Researcher: A proline, the first of two in a row, sits in a helix at the site we are discussing. The target is a DNA-binding MarR family transcriptional regulator from Microbacteriaceae, with this sequence: MTDHNFDSDLRMTIQRLSRRLRAERADETISDGQLSVLAALAKDGPLGLSELSRRERVTPPSMNRTVGALVDAGYTSRVASTEDGRKVVIDLTAEGRRMIEETRQRRDAWFSRRLAELTDDQRQSLAAAAPILRELADS

The starting design is an 87-residue minibinder: GDKELKKLLKKPEKRIKKMLKKAVKKLGDKAFKIKAVYKLQKDLFDWAWEKGGDDMDDEAVDTVFQAVYISVSKAVAKLKKKMGVPQ

Backbone model:
Amino acid sequence: MTDHNFDSDLRMTIQRLSRRLRAERADETISDGQLSVLAALAKDGPLGLSELSRRERVTPPSMNRTVGALVDAGYTSRVASTEDGRKVVIDLTAEGRRMIEETRQRRDAWFSRRLAELTDDQRQSLAAAAPILRELADS
Amino acid sequence: GDKELKKLLKKPEKRIKKMLKKAVKKLGDKAFKIKAVYKLQKDLFDWAWEKGGDDMDDEAVDTVFQAVYISVSKAVAKLKKKMGVPQ
């Protein structure tokens, strides 16, 4: 067995696990890009159009379209910035906050159920691997 | 900077009035629903982007976004008053 086979298998395994986690969401009608915007707002609070565009690596018109769909769904709104009352930023509505939290809870519950099926040795192996995976993702 | 912002604000105001009156003619009071107002704001932002978007830095992008939002909101409120439409 070559290192190439291990590398490819590990990459594909991580990608499959990630896709399975992403499938757990409270609202299946919104896209991954839309959910990414909601997650950014939940983490960092209200953000301007330019900052969201940069984070998601899309043009401002594309981001404005994404934000608009989220406004239509009731998950975001345009608000005056607390830092500069003249600036208009995008923030989560109460419904948007509930949806993101429910999505997080569904993903945590799914993953916990899968981890509970493992032996103690398997869980120990994953615990040892987690910081290595973090290093790979952050570098 | 300031001159470019003023240009965008001046031109969007006339365009906003025209677009809003067209929407009201087509949709009646539904033109004031949140979805229709948002579409107007999106279309106006897209128009502004076509006019100079490649040269806009982050501050200019956010300034145009703000100006479109405020100007459309003001035009909608004014026309709703003229037509007697409830808030």

How do they meet?

Modeller: Binder helices 2 and 3 lie against the target's prolines, P60 and P61, its nonpolar L49, V88 and I90, and charged residues including R54, R65, D72 and R78. All the structures and binding effects here are computed predictions, not laboratory measurements. Each design is compared with the baseline, the best design so far.

Researcher: Binder D58 lies against target S50 and forms a salt bridge with R54. What does D58->Y do?

Modeller: It is predicted to weaken binding. Tyrosine still touches both target residues, but the salt bridge is gone, which probably explains the loss.

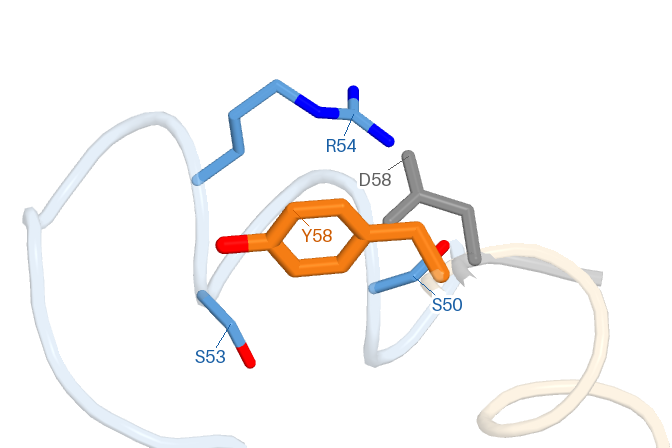
D58->Y, with the old side chain gray, the new one orange, and target S50, S53 and R54 blue. Each close-up shows one of several predicted models, with close polar atoms joined by dashes; a bond that most other predictions lack is treated as absent in the text.

Researcher: What about K35->R, F65->V and Y69->E together? K35 touches target D72, F65 meets target L49, R78 and I90, and Y69 meets target R78 and V88.

Modeller: That design is a poorer predicted binder, with no reliable placement on the target. Removing two aromatic rings may cost packing, but no single mutation can be blamed.

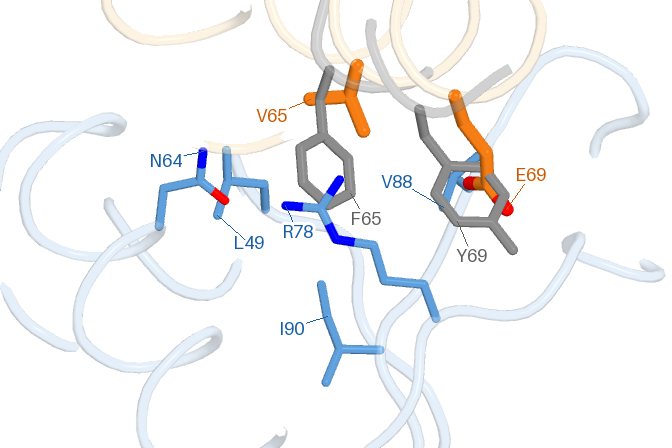
F65->V and Y69->E with target L49, N64, R78, V88 and I90.

Researcher: And D58->W, replacing the aspartate paired with target R54?

Modeller: Binding is predicted to weaken, and the binder's position becomes uncertain. Like tyrosine, tryptophan lacks the negative charge that presumably suits the arginine.

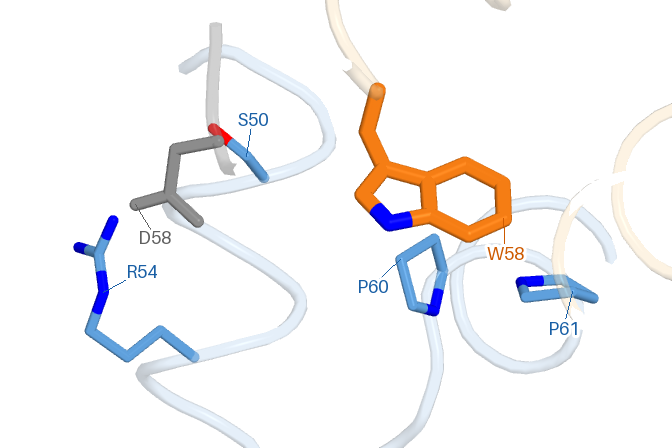
D58->W laid onto the baseline's pose, with target S50, R54, P60 and P61.

Researcher: Binder W49 rests on target P60 and P61. How does W49->Q fare?

Modeller: It is a far poorer predicted binder, with no dependable bound arrangement. Aromatic faces stack well on proline rings, and a flexible, polar glutamine probably cannot replace that surface.

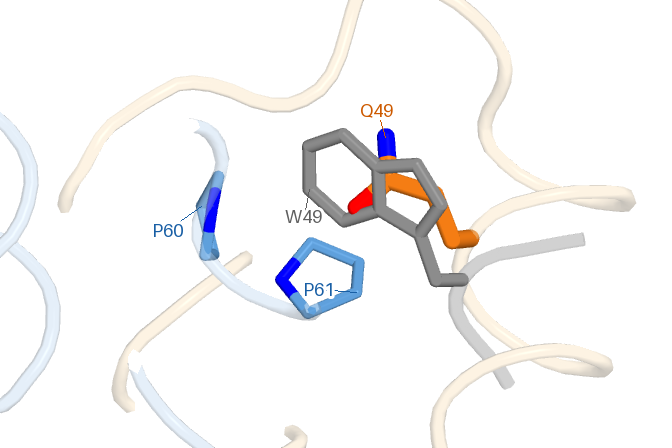
W49->Q beside target P60 and P61.

Researcher: Binder F45 touches the same prolines and target L49. What happens with F45->W?

Modeller: The mutation is predicted to weaken binding greatly. The complex is too uncertain to read contacts from, but the larger ring may not fit where phenylalanine does.

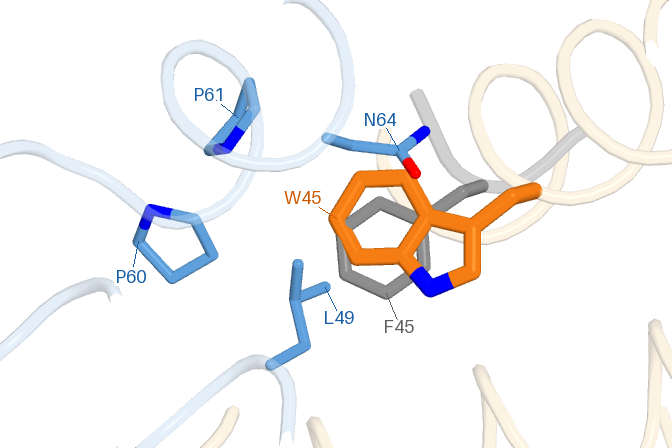
F45->W with target L49, P60, P61 and N64.

Researcher: And F45->V, against that same patch?

Modeller: This is a poorer predicted binder. Valine touches target P61 and N64 but no longer reaches L49 or P60. Elsewhere, packing on target D72 and R78 is lost, although binder D46 gains a salt bridge to target R65 and binder F65 reaches target P60. Taken with the tryptophan result, this suggests phenylalanine is about the size the patch accepts.

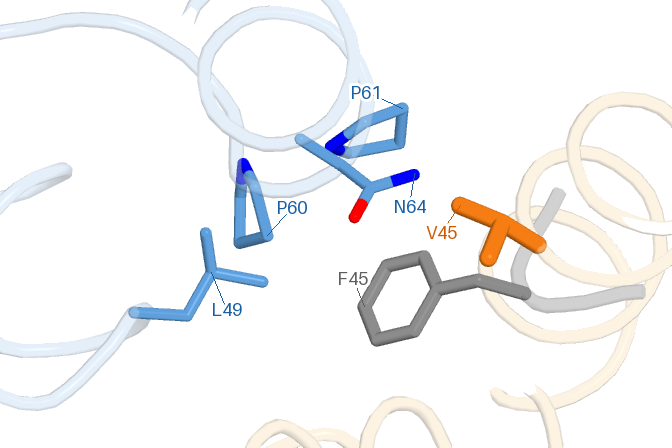
F45->V with target L49, P60, P61 and N64.

Researcher: What does K35->Q do, where helix 2 touches target D72?

Modeller: Predicted binding is essentially unchanged. Glutamine keeps the contact, so a positive charge seems unnecessary there. The baseline retains lysine.

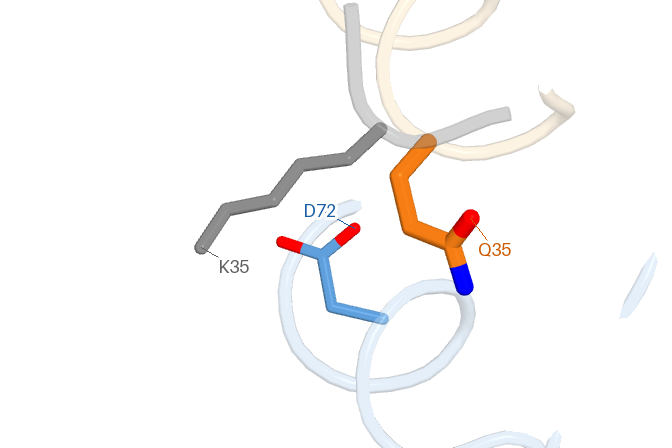
K35->Q beside target D72.

Researcher: Suppose K35->D, V61->W and Y69->Q come together. The old residues touch target D72, then S50 and P60, then R78 and V88, respectively.

Modeller: They are predicted to weaken binding sharply, and no trustworthy pose emerges. An acid could repel target D72, tryptophan could crowd the interface, and glutamine could pack less well than a ring, but these effects are not separated.

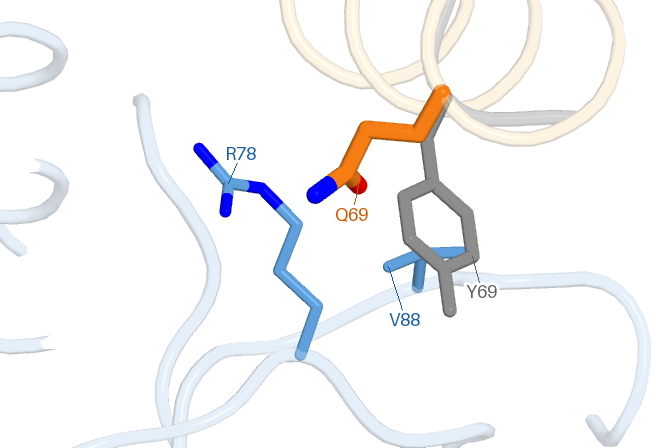
Y69->Q laid onto the baseline's pose, with target R78 and V88.

Researcher: Binder Q66 hydrogen-bonds to the backbone of target R86, K87 and V88. What comes of Q66->F?

Modeller: It is about an equal predicted binder, so it is not kept. Phenylalanine lies along the same residues without the hydrogen bonds. Its packing may compensate, or those bonds may contribute little.

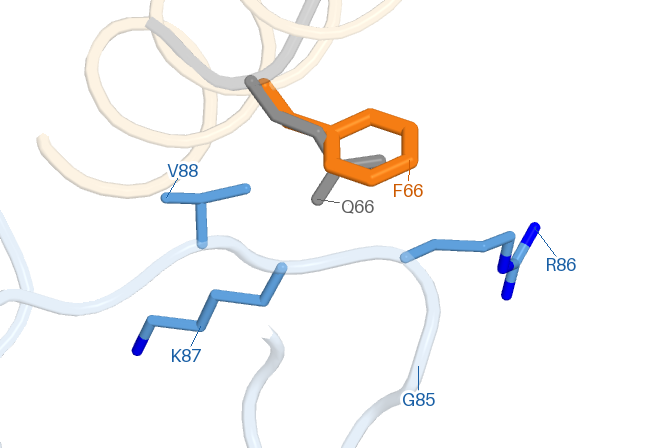
Q66->F with target G85, R86, K87 and V88.

Researcher: How about Y69->H alone, where tyrosine meets target R78 and V88?

Modeller: Predicted binding stays about level. Histidine touches both, so a smaller ring apparently serves. The starting design remains the baseline.

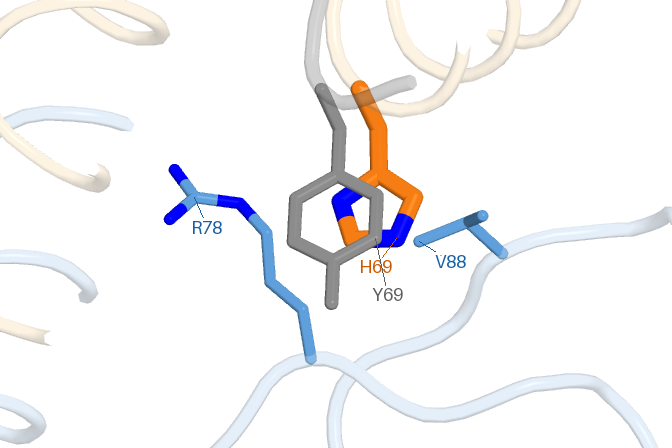
Y69->H beside target R78 and V88.

Researcher: Take F45->V, D62->N and F65->Y. Both phenylalanines touch target L49, among others. D62 hydrogen-bonds to target S50 and the backbone of L49 and S50, and forms a salt bridge with target K87.

Modeller: The combination is a much poorer predicted binder and cannot be placed with confidence. F45->V alone costs less, so the other mutations probably add to the loss, perhaps by removing a charge or pressing a hydroxyl against nonpolar surface.

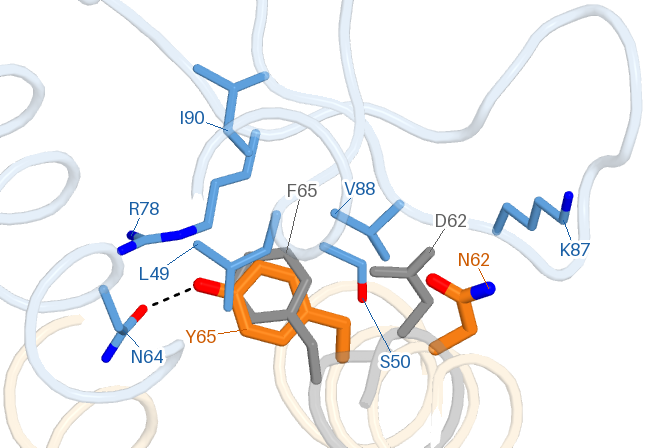
F65->Y and D62->N with target residues including L49, S50, R78 and K87.

Researcher: Binder Y38 hydrogen-bonds to the backbone of target N64 and G68, and leans on G68 and R78. What does Y38->T do?

Modeller: It is predicted to strengthen binding, and becomes the baseline. Threonine stays against target G68 and now touches and hydrogen-bonds to D72, while binder F65 gains contact with target N64. A short side chain with a hydroxyl probably fits this target helix more comfortably than a long ring.

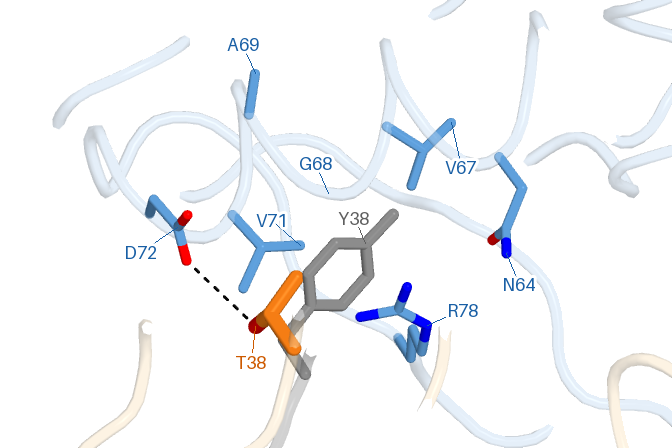
Y38->T with target residues including N64, G68, D72 and R78.

Researcher: On that baseline, what about K42->H, D58->T and D62->H? K42 touches target R65, D58 pairs with target R54, and D62 hydrogen-bonds to target L49 and S50.

Modeller: Binding is predicted to weaken greatly, leaving the pose unresolved. Losing both acids beside a positively charged surface is a plausible cause, though each mutation's share is unclear.

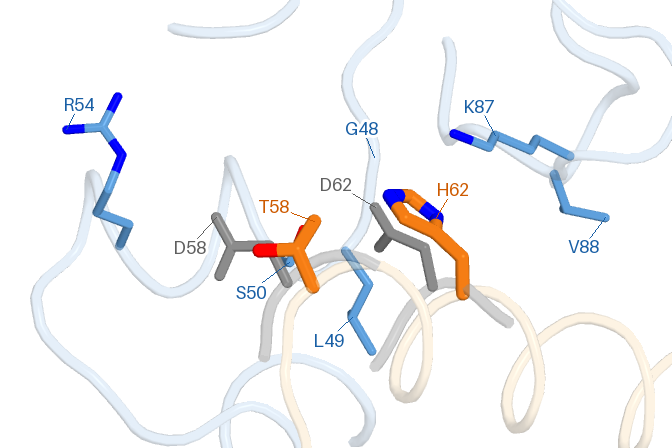
D62->H and D58->T with target residues including L49, S50, R54 and K87.

Researcher: Binder F65 now contacts target L49, N64, R78, V88 and I90. How does F65->L compare?

Modeller: It makes a poorer predicted binder. Leucine reaches only L49 and V88, and binder Y69 loses touch with target V88. Being nonpolar seems insufficient here without the ring's breadth.

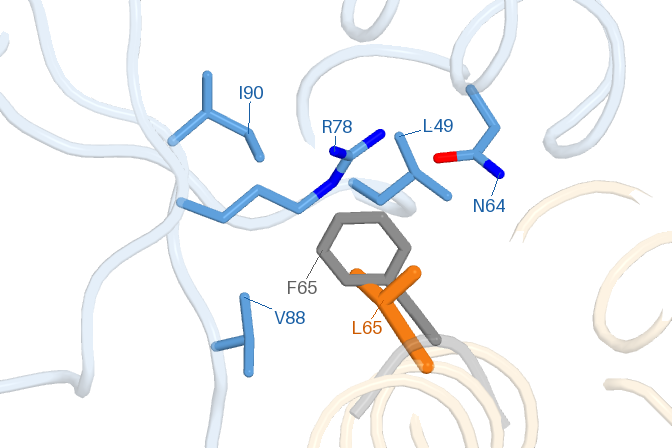
F65->L with target L49, N64, R78, V88 and I90.

Researcher: Binder T63, in helix 3, has no consistent contact with the target. What about T63->I?

Modeller: Predicted binding hardly moves, and threonine stays. Isoleucine makes no lasting contact either, which likely explains the indifference.

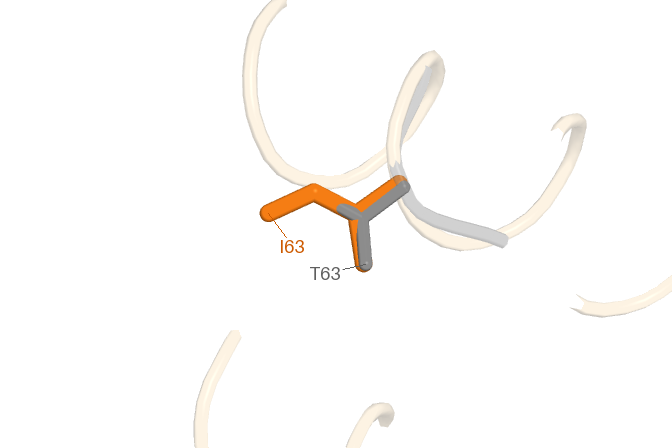
T63->I, with no target residue near enough to be drawn.

Researcher: And D58->T alone, beside target S50 and R54?

Modeller: That is predicted to weaken binding. Threonine only grazes S50 and forms no salt bridge. Small and large uncharged replacements all fare worse, which points to the charge as what matters.

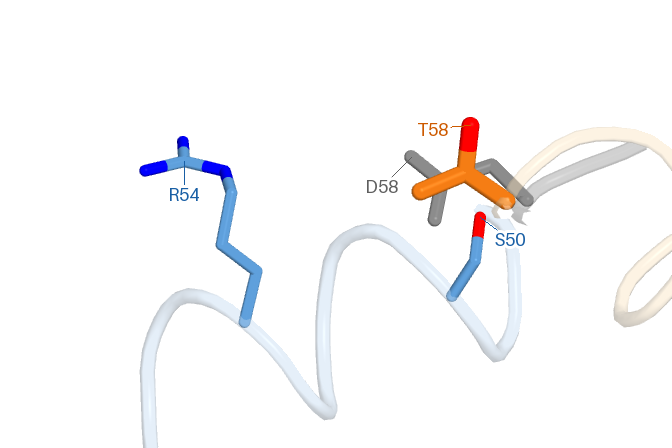
D58->T beside target S50 and R54.

Researcher: In this baseline, binder Q66 lies along target R86, K87 and V88, hydrogen-bonding to the backbone of R86 and K87. What does Q66->S give?

Modeller: A better predicted binder, carried forward with T38. Serine touches target K87 and V88 and hydrogen-bonds to the V88 backbone, while binder I70 gains contact with V88. The shorter side chain may let helix 3 settle against that strand, although bulky phenylalanine is tolerated in the starting design.

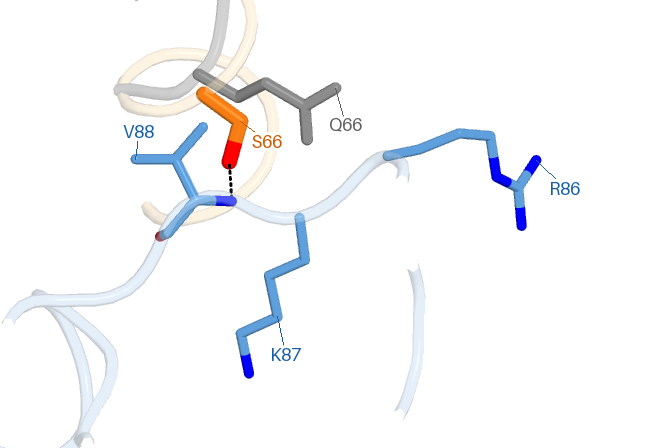
Q66->S with target R86, K87 and V88.

Researcher: What does Y69->H do with T38 and S66 in place? The tyrosine still meets target R78 and V88.

Modeller: Here it is predicted to strengthen binding, and it joins the baseline. Histidine keeps the same partners, and binder T38 trades contact with target G68 for V71. Those contacts do not clearly explain the gain. Since this mutation is neutral in the starting design, its benefit may depend on T38, S66 or both.

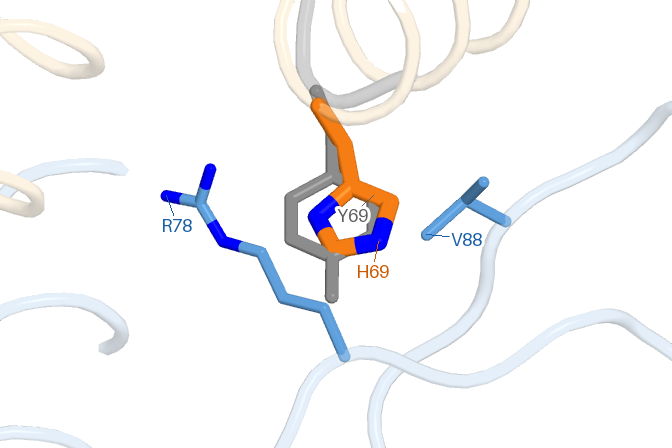
Y69->H with target R78 and V88.

Researcher: Consider P12->I, D29->K and K42->I. Binder P12, in helix 1, and D29, in a loop, make no persistent target contact, while K42 rests on target R65.

Modeller: The design is a better predicted binder, and all three mutations are kept. I42 still touches target R65, and I12 and K29 stay out of steady contact. Binder Q41 gains a hydrogen bond to target N64, binder D46 gains a salt bridge to R65, and binder T38 shifts from target V71 back to G68. Removing a lysine beside an arginine may ease repulsion, and replacing proline may steady helix 1, but no mutation can be credited alone.

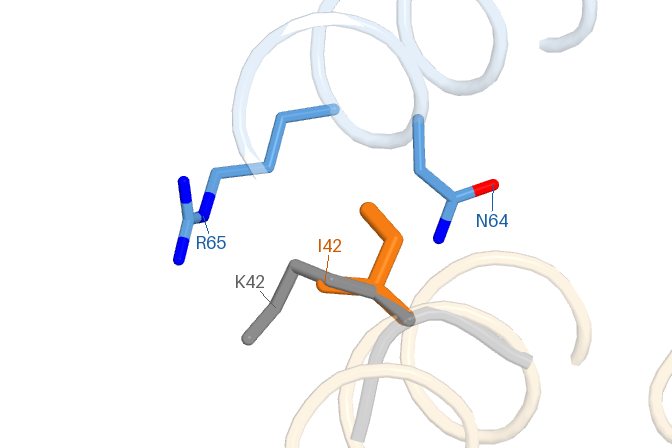
K42->I beside target N64 and R65.

Researcher: Which design is best overall?

Modeller: That one, carrying P12->I, D29->K, Y38->T, K42->I, Q66->S and Y69->H. It is a far better predicted binder than the start, with a confidently modelled interface. Its sequence is: GDKELKKLLKKIEKRIKKMLKKAVKKLGKKAFKIKAVTKLQIDLFDWAWEKGGDDMDDEAVDTVFSAVHISVSKAVAKLKKKMGVPQ

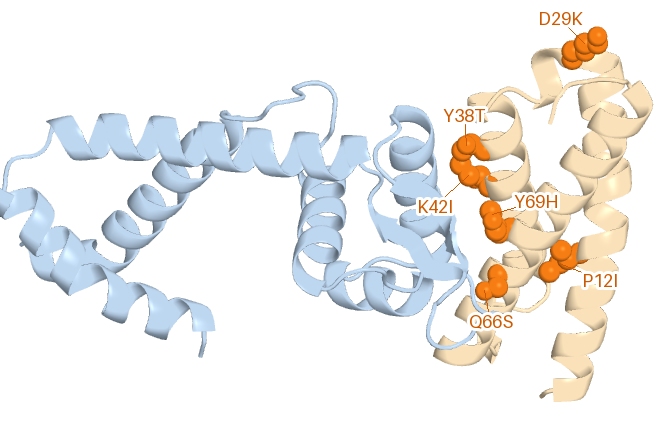
The whole final complex, with the target pale blue, the binder pale orange, and side chains that differ from the start as orange spheres.

Researcher: So what does this target want from a binder?

Modeller: The predictions favor an aromatic core: binder F45 and W49 over target P60 and P61, and binder F65 against target L49, R78, V88 and I90. Beside it, they favor an acid at binder position 58 for target R54. Binder V61 packs beside target P60, and binder D62 hydrogen-bonds to target L49 and S50; both seem worth keeping, though they are only mutated in combinations.

Around that core, the predictions favor small hydroxyl side chains at binder positions 38 and 66, for target D72 and the V88 backbone, and histidine at 69 once those are present. Isoleucine at binder position 42 appears to suit target R65, with evidence only as part of a group. Binder positions 35 and 63 tolerate glutamine and isoleucine, respectively. The changes to avoid, on these predictions, are shrinking or enlarging binder F45, removing the ring from W49 or F65, and taking the charge from D58.